The target is catenin alpha like 1, from Amniota.

Target sequence: MAASSGPAGVGGAGPSGFAFDSGLEIKTRSVEQTLLPLVSQITTLINHKDNTKKSDKTLQAIQRVGQAVNLAVGRFVKVGEAIANENWDLKEEINVACIEAKQAGETIAALTDISSLNHTESDGQITIFTDKTGVIKAARLLLSSVTKVLLLADRVVIKQIITSRNKRIIIYNLRKNS

Starting antibody Fv, with the heavy (HC) and light (LC) chains each numbered sequentially: VH: EVQLQESGAELMKPGASVKISCKATGYTITDDDAEWIKQRPGHSLEWIGEIETDVGSAYYNEKVKGKVTFTADASSNTAYMQLSSLTSEDSAVYYCARGLFVFDYWGQGTTLTVSS VL: DIELTQSPATLSVTPGDSVSLSCRASQSVKSYLHWYQQKSHESPRLLIKYAKYTQSGIPSRFSGSGSGTDFTLSINSVETEDFGVYFCQQSSAFPPTFGGGTKLDIK

Co-folded model of the target and the binder:
Amino acid sequence: MAASSGPAGVGGAGPSGFAFDSGLEIKTRSVEQTLLPLVSQITTLINHKDNTKKSDKTLQAIQRVGQAVNLAVGRFVKVGEAIANENWDLKEEINVACIEAKQAGETIAALTDISSLNHTESDGQITIFTDKTGVIKAARLLLSSVTKVLLLADRVVIKQIITSRNKRIIIYNLRKNS
Amino acid sequence: EVQLQESGAELMKPGASVKISCKATGYTITDDDAEWIKQRPGHSLEWIGEIETDVGSAYYNEKVKGKVTFTADASSNTAYMQLSSLTSEDSAVYYCARGLFVFDYWGQGTTLTVSS
Amino acid sequence: DIELTQSPATLSVTPGDSVSLSCRASQSVKSYLHWYQQKSHESPRLLIKYAKYTQSGIPSRFSGSGSGTDFTLSINSVETEDFGVYFCQQSSAFPPTFGGGTKLDIK
């Protein structure tokens, strides 16, 4: 299944404008805005490949977008890992989602690399997409894992807001001296 | 809760065909691919292939090319695997599974016995 | 296809023992290796994903380690419900493949 363009329905939007750690939300939202268009672009380029030879220009575009996806995923994973290191109760969940995203990005880059897709017996353009299932699975894993990281980042922000409110309630009650 | 319920055990003769079902509950089957895994007695697990349940596209391990056919029915929330031209080498437990590269939800398995 | 070789093939232990199960890949699978438990007459159950991350609901006595080609599943203080067969599975290269399994028998 190809990723839908602008998958805001997948839960891309976190709590806006009220993040207790707005730096974390801004960083994750910025990477999401960069990453999702690239994933949409690679799925579109791959779908135009079915049973049809592609020009060298199109194959180079596929490779370039695959590399761009992997680089963007790398930056996204670094942000996710930083969030995980500061949030012990969500650390394992965030780290697993980050590894899933990392694997997906690496797989997309590997399967779209022209040199790794060449075949000794046939036109290399045709053989490039004999692993179409692998690319589609990697794209699905990427979208799923990025969504998990974004949802977990939102939970971190919500937890920080609740904790801050609870501290204010405790301080208020202490001042009142019952 | 996600569950995968497979059809019951089958006793078949060589040359016959059989269709194994995998009904999903706790999620909509068209939201994820359905995976099929074979386990012969005393052997390890072997990935058979998958079906993109939303569009009906199926992908098979080369080792089973021509032996199996995958289908899915969104209205019954069920995936199917049909095996044809059965031989004793097809005697195994067949699992359906869900998961992307890691199989975290498995059916209970369908035992297929092929004997004359 | 990437081959996964598991050792030992069979391991007999007394409850309370600690054990290590080995999985060796024919080429690097990075950290993309997963462990399953299969008890008698049951379907496989995911234990460890991505070499070291324990699946939700799995007891803490199970742990995983390794990267590249060499991986280990450790069970600290084996319990009677732990006997069965353990499989490793790689997702680094298509198609996914499984090891031959290690049977954990309780004396």

Every structure and binding outcome here comes from prediction, and none has been measured.

## Round 1: HC A58T

HC A58T, in CDR-H2, is predicted to have a neutral influence on binding. Neither Ala nor Thr makes lasting contact with the target, so the starting design remains the reference.

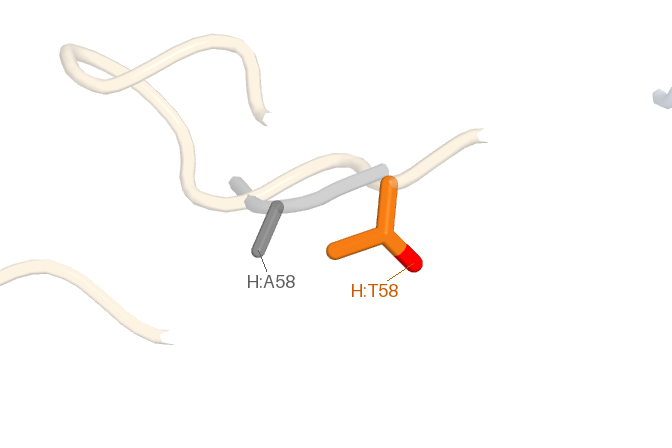
HC A58T, with the old side chain gray and the new one orange; target residues are blue in close-ups, but none is near enough to draw here. Only one of the repeated predictions is pictured each time, with dashes for its possible hydrogen bonds; some don't hold up in repeat predictions, and the text doesn't count them.

## Round 2: LC Y50S

Binding-wise, the LC Y50S variant is predicted to be badly impaired. Tyr50, in CDR-L2, rests against target Val96, Ile99 and Glu100 and hydrogen bonds to Gln103. Ser is probably too short for either job, and the model finds no reliable way to dock the variant.

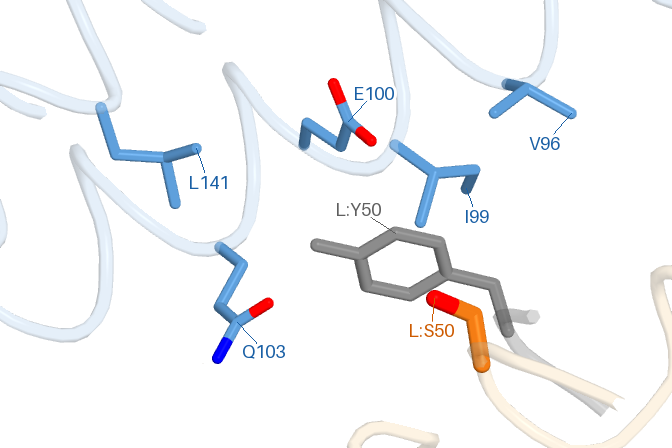
LC Y50S with target Val96, Ile99, Glu100, Gln103 and Leu141.

## Round 3: HC F101L

Consider HC F101L, which sharply worsens predicted binding. Phe101, in CDR-H3, leans on target Leu141, whereas with Leu the complex becomes uncertain. Both are hydrophobic, suggesting that the broad, flat ring matters.

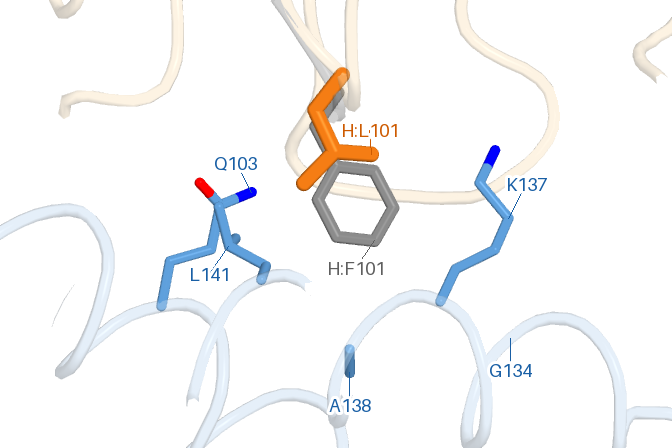
HC F101L with target Gln103, Gly134, Lys137, Ala138 and Leu141.

## Round 4: HC F101Y

In silico, the HC F101Y variant's affinity is on par with the reference. Tyr keeps the ring and the contact with target Leu141 and adds one with Gln103, while HC Leu100 now meets target Lys137. The extra contacts bring no clear gain, and Phe stays.

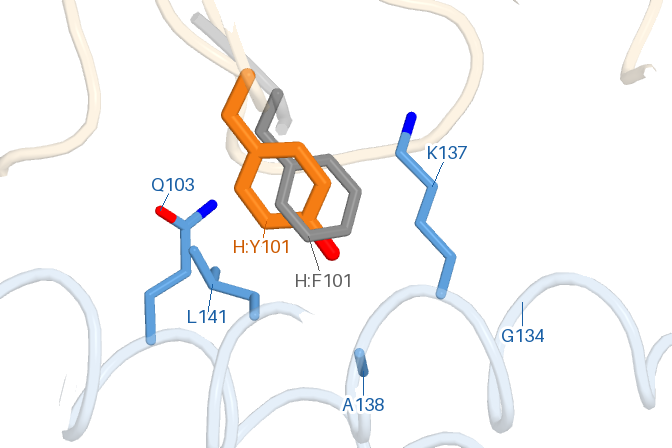
HC F101Y with target Gln103, Gly134, Lys137, Ala138 and Leu141.

## Round 5: LC Y32L

For binding to the target, LC Y32L is predicted to be highly detrimental. Tyr32, in CDR-L1, lies against target Gln103 and hydrogen bonds to Glu106. Leu has neither ring nor hydroxyl, which may be why no dependable binding mode emerges.

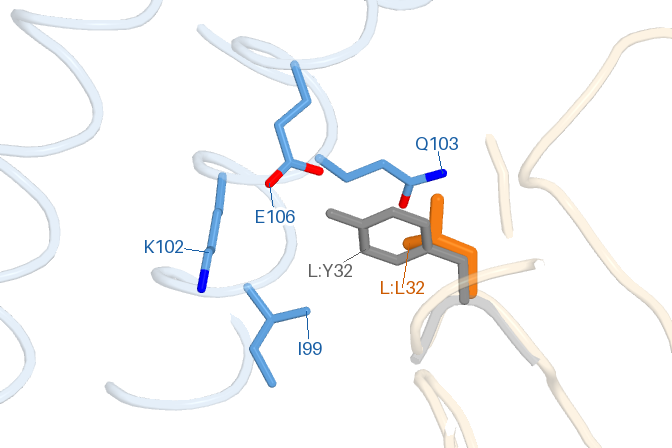
LC Y32L, laid onto the reference's pose, with target Ile99, Lys102, Gln103 and Glu106.

## Round 6: LC K30N

Modelled with the target, the LC K30N variant is seemingly a weaker binder. Lys30, in CDR-L1, forms a salt bridge with target Glu106. Shorter and uncharged, Asn cannot make that bridge, and the variant's placement is unclear.

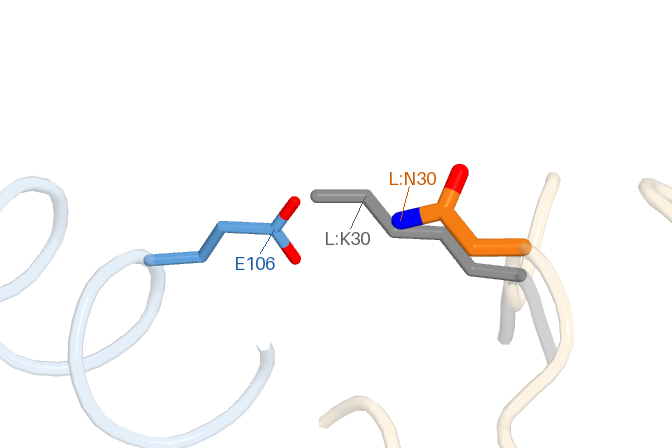
LC K30N with target Glu106.

## Round 7: LC K30L

LC K30L strongly disfavors binding in the model. Leu offers target Glu106 neither a charge nor a hydrogen bond, and no convincing complex forms. It fares worse than Asn, perhaps because this spot prefers a polar group.

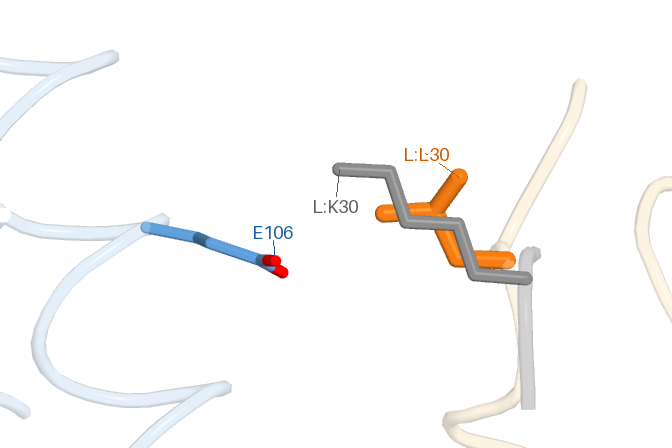
LC K30L with target Glu106.

## Round 8: LC Y53L

Predicted binding is severely impaired in the LC Y53L variant. Tyr53, in CDR-L2, lies along a target helix, covering Glu92, Asn95, Val96 and Ile99. The smaller Leu probably cannot span that stretch, and the docking becomes unreliable.

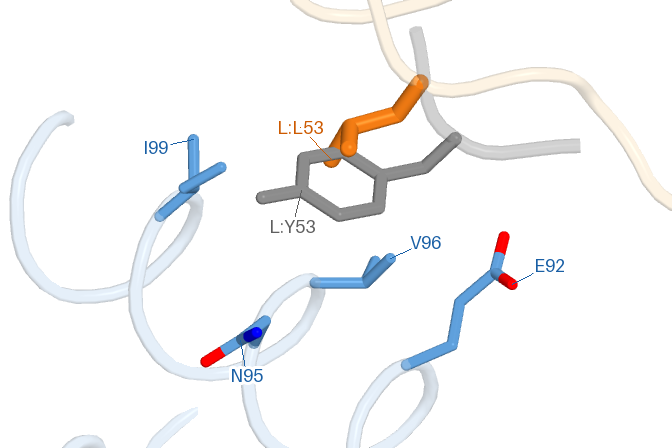
LC Y53L with target Glu92, Asn95, Val96 and Ile99.

## Round 9: LC K30R

Take LC K30R, which makes computed binding much worse. Arg keeps the positive charge that pairs Lys30 with target Glu106, yet the model cannot place the variant with certainty. Charge alone seems insufficient, and the shape of Lys may matter too, though the contacts don't settle this.

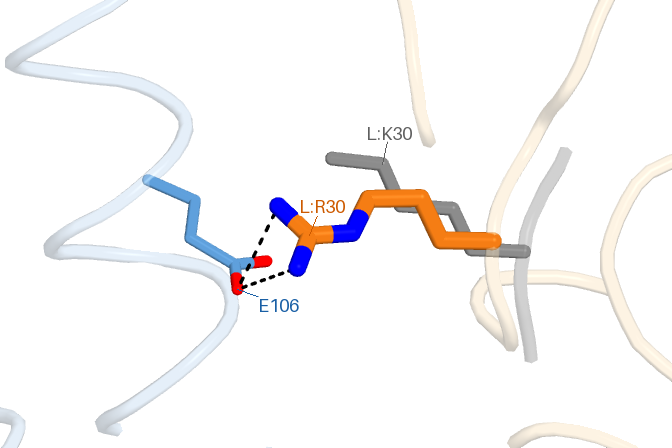
LC K30R with target Glu106.

## Round 10: HC E52L

In silico, the HC E52L variant's affinity improves over the reference. Glu52, in CDR-H2, sits against target Arg140 without forming a salt bridge, while Leu reaches target Ile136. A hydrophobic partner for Ile136 is plausibly worth more than an unpaired charge, especially as HC Asp33 and Asp54 already pair with Arg140. This variant becomes the reference.

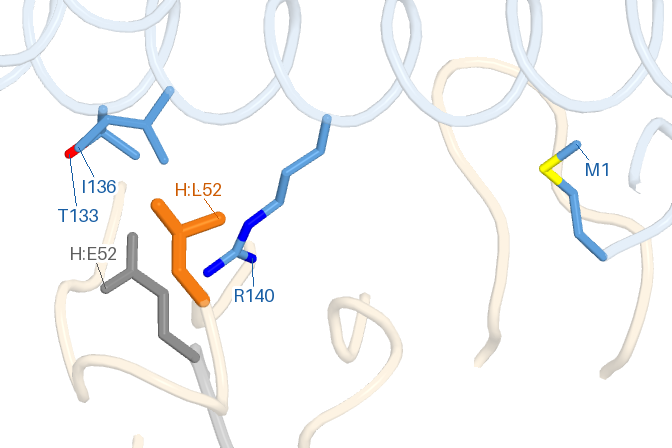
HC E52L with target Thr133, Ile136 and Arg140.

## Round 11: LC S91E

LC S91E is predicted to be very detrimental to binding. Ser91, in CDR-L3, hydrogen bonds to target Gln103 through both its backbone and its side chain. With Glu there is no trustworthy pose, possibly because a negative charge is costly to bury here.

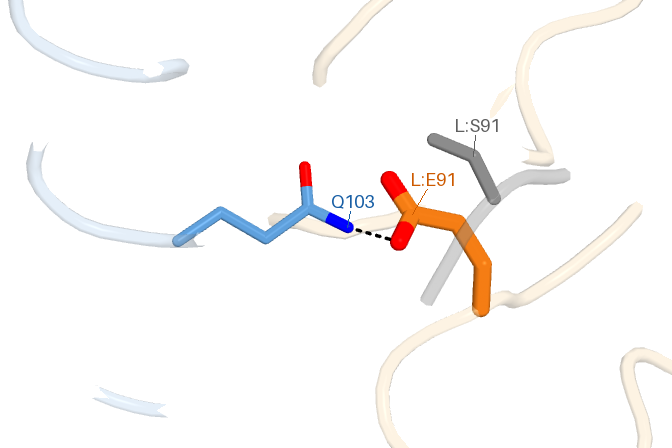
LC S91E with target Gln103.

## Round 12: LC Y32G

In the modelled complex, the LC Y32G variant appears to be a far weaker binder. Gly removes the side chain that covers target Gln103 and bonds to Glu106. It may also loosen the loop, and no clear pose remains.

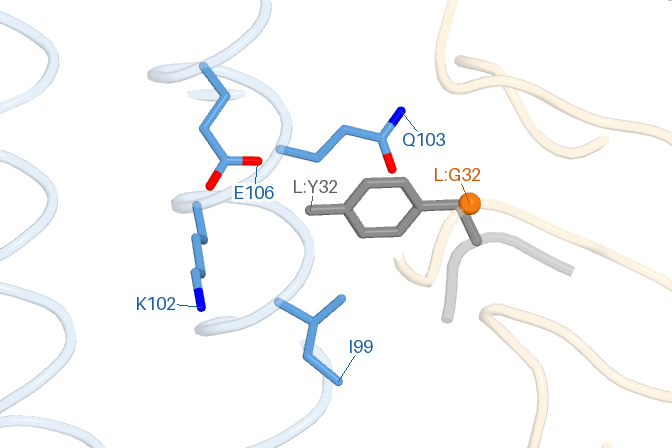
LC Y32G with target Ile99, Lys102, Gln103 and Glu106.

## Round 13: LC Y32K

LC Y32K is computed to disfavor binding heavily. Lys could in principle pair with target Glu106, but the variant finds no well-defined fit. Like Leu and Gly, it lacks the flat surface that Tyr presents to target Gln103, a likely reason all three fare poorly.

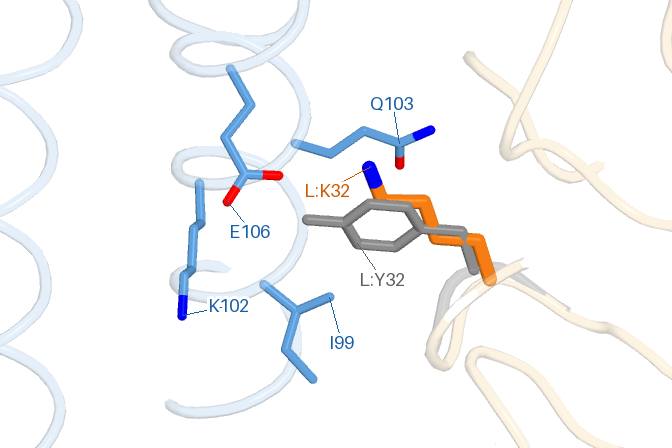
LC Y32K with target Ile99, Lys102, Gln103 and Glu106.

## Round 14: LC Y50F

Binding-wise, the LC Y50F variant is impaired in the prediction. The ring still meets target Ile99 and Glu100 and touches Val96, but the contact with Gln103, hydrogen bond included, is gone. The loss is milder than with Ser, suggesting that ring and hydroxyl each contribute.

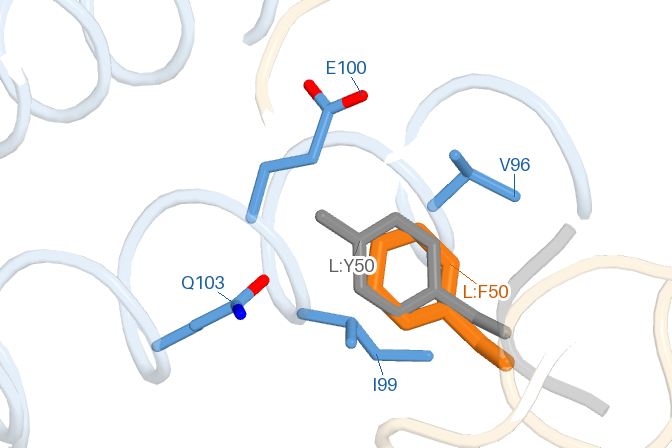
LC Y50F with target Val96, Ile99, Glu100 and Gln103.

## Round 15: LC S91F

Consider LC S91F, which improves predicted binding. Phe gives up Ser's side-chain hydrogen bond to target Gln103, keeps the backbone one, and presses against target Lys137, probably along its hydrocarbon stem. Elsewhere, HC Asp33 gains a salt bridge with Lys137, and HC Ser57 and the backbone of HC Ala58 hydrogen bond to target Thr133.

Since Phe fits, Glu's trouble here was more likely charge than size. The swap joins HC E52L in the new reference.

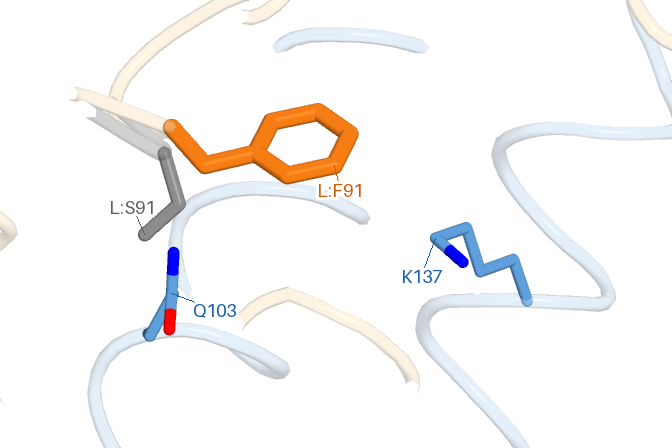
LC S91F with target Gln103 and Lys137.

## Round 16: HC E35R

In silico, the HC E35R variant's affinity falls far below that of the reference. Glu35, in CDR-H1, forms a salt bridge with target Lys137, whereas Arg makes no stable target contact and probably repels that lysine. HC Leu52 loses touch with target Arg140, and the bonds from HC Ser57 and Ala58 to target Thr133 disappear. LC Lys49 picks up target Val96, evidently too little to compensate, so Glu stays.

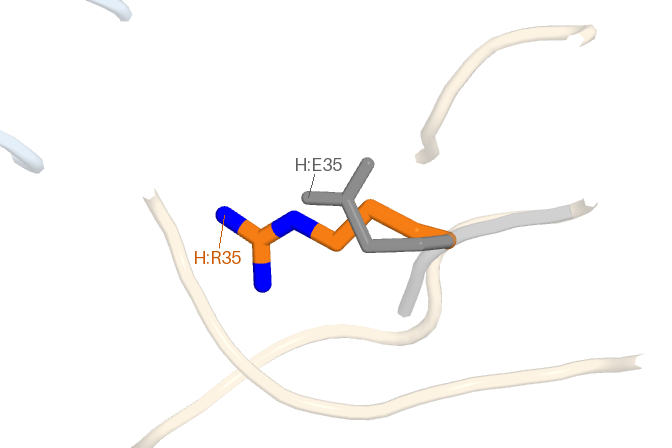
HC E35R, with the old binder laid onto the new pose and no target residue near enough to draw.

## The resulting design

The best design carries HC E52L and LC S91F. It is predicted to bind far better than the start, with moderate confidence in the modelled interface.

Final sequence: VH: EVQLQESGAELMKPGASVKISCKATGYTITDDDAEWIKQRPGHSLEWIGEILTDVGSAYYNEKVKGKVTFTADASSNTAYMQLSSLTSEDSAVYYCARGLFVFDYWGQGTTLTVSS VL: DIELTQSPATLSVTPGDSVSLSCRASQSVKSYLHWYQQKSHESPRLLIKYAKYTQSGIPSRFSGSGSGTDFTLSINSVETEDFGVYFCQQFSAFPPTFGGGTKLDIK

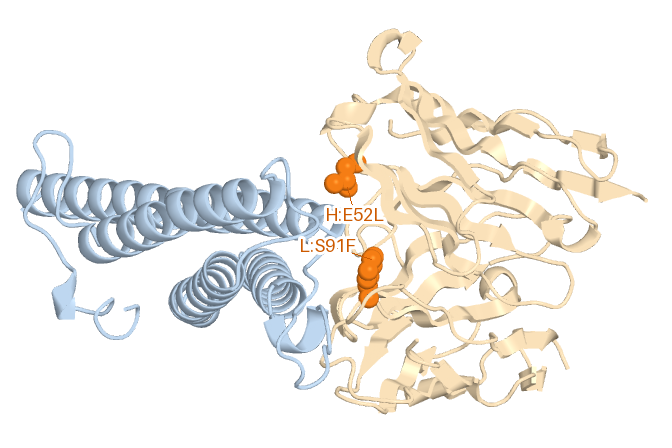
The whole final complex, with the target pale blue, the binder pale orange, and the HC E52L and LC S91F side chains as orange spheres.

## What this target wants

The predictions favor a binder that covers two helical stretches of the target. Along the one from Glu92 to Thr107, they favor tyrosines: LC Tyr53 over Val96 and Ile99, LC Tyr50 bonding to Gln103, and LC Tyr32 bonding to Glu106. That glutamate also pairs with LC Lys30, which none of the tested substitutes matches.

From target Thr133 to Leu141, they favor acidic partners for the basic residues. HC Asp33, Glu35 and Glu50 surround Lys137, while HC Asp33 and Asp54 pair with Arg140, although only Glu35 is tested directly. Hydrophobic side chains complete the fit: Leu at HC 52 against Ile136, Phe at LC 91 against Lys137, and Phe or Tyr at HC 101 against Leu141.

The swaps to avoid, by these predictions, are those that strip the aromatic rings, remove the hydroxyl of LC Tyr50, replace LC Lys30 even with Arg, or put a negative charge at LC 91 or a positive one at HC 35.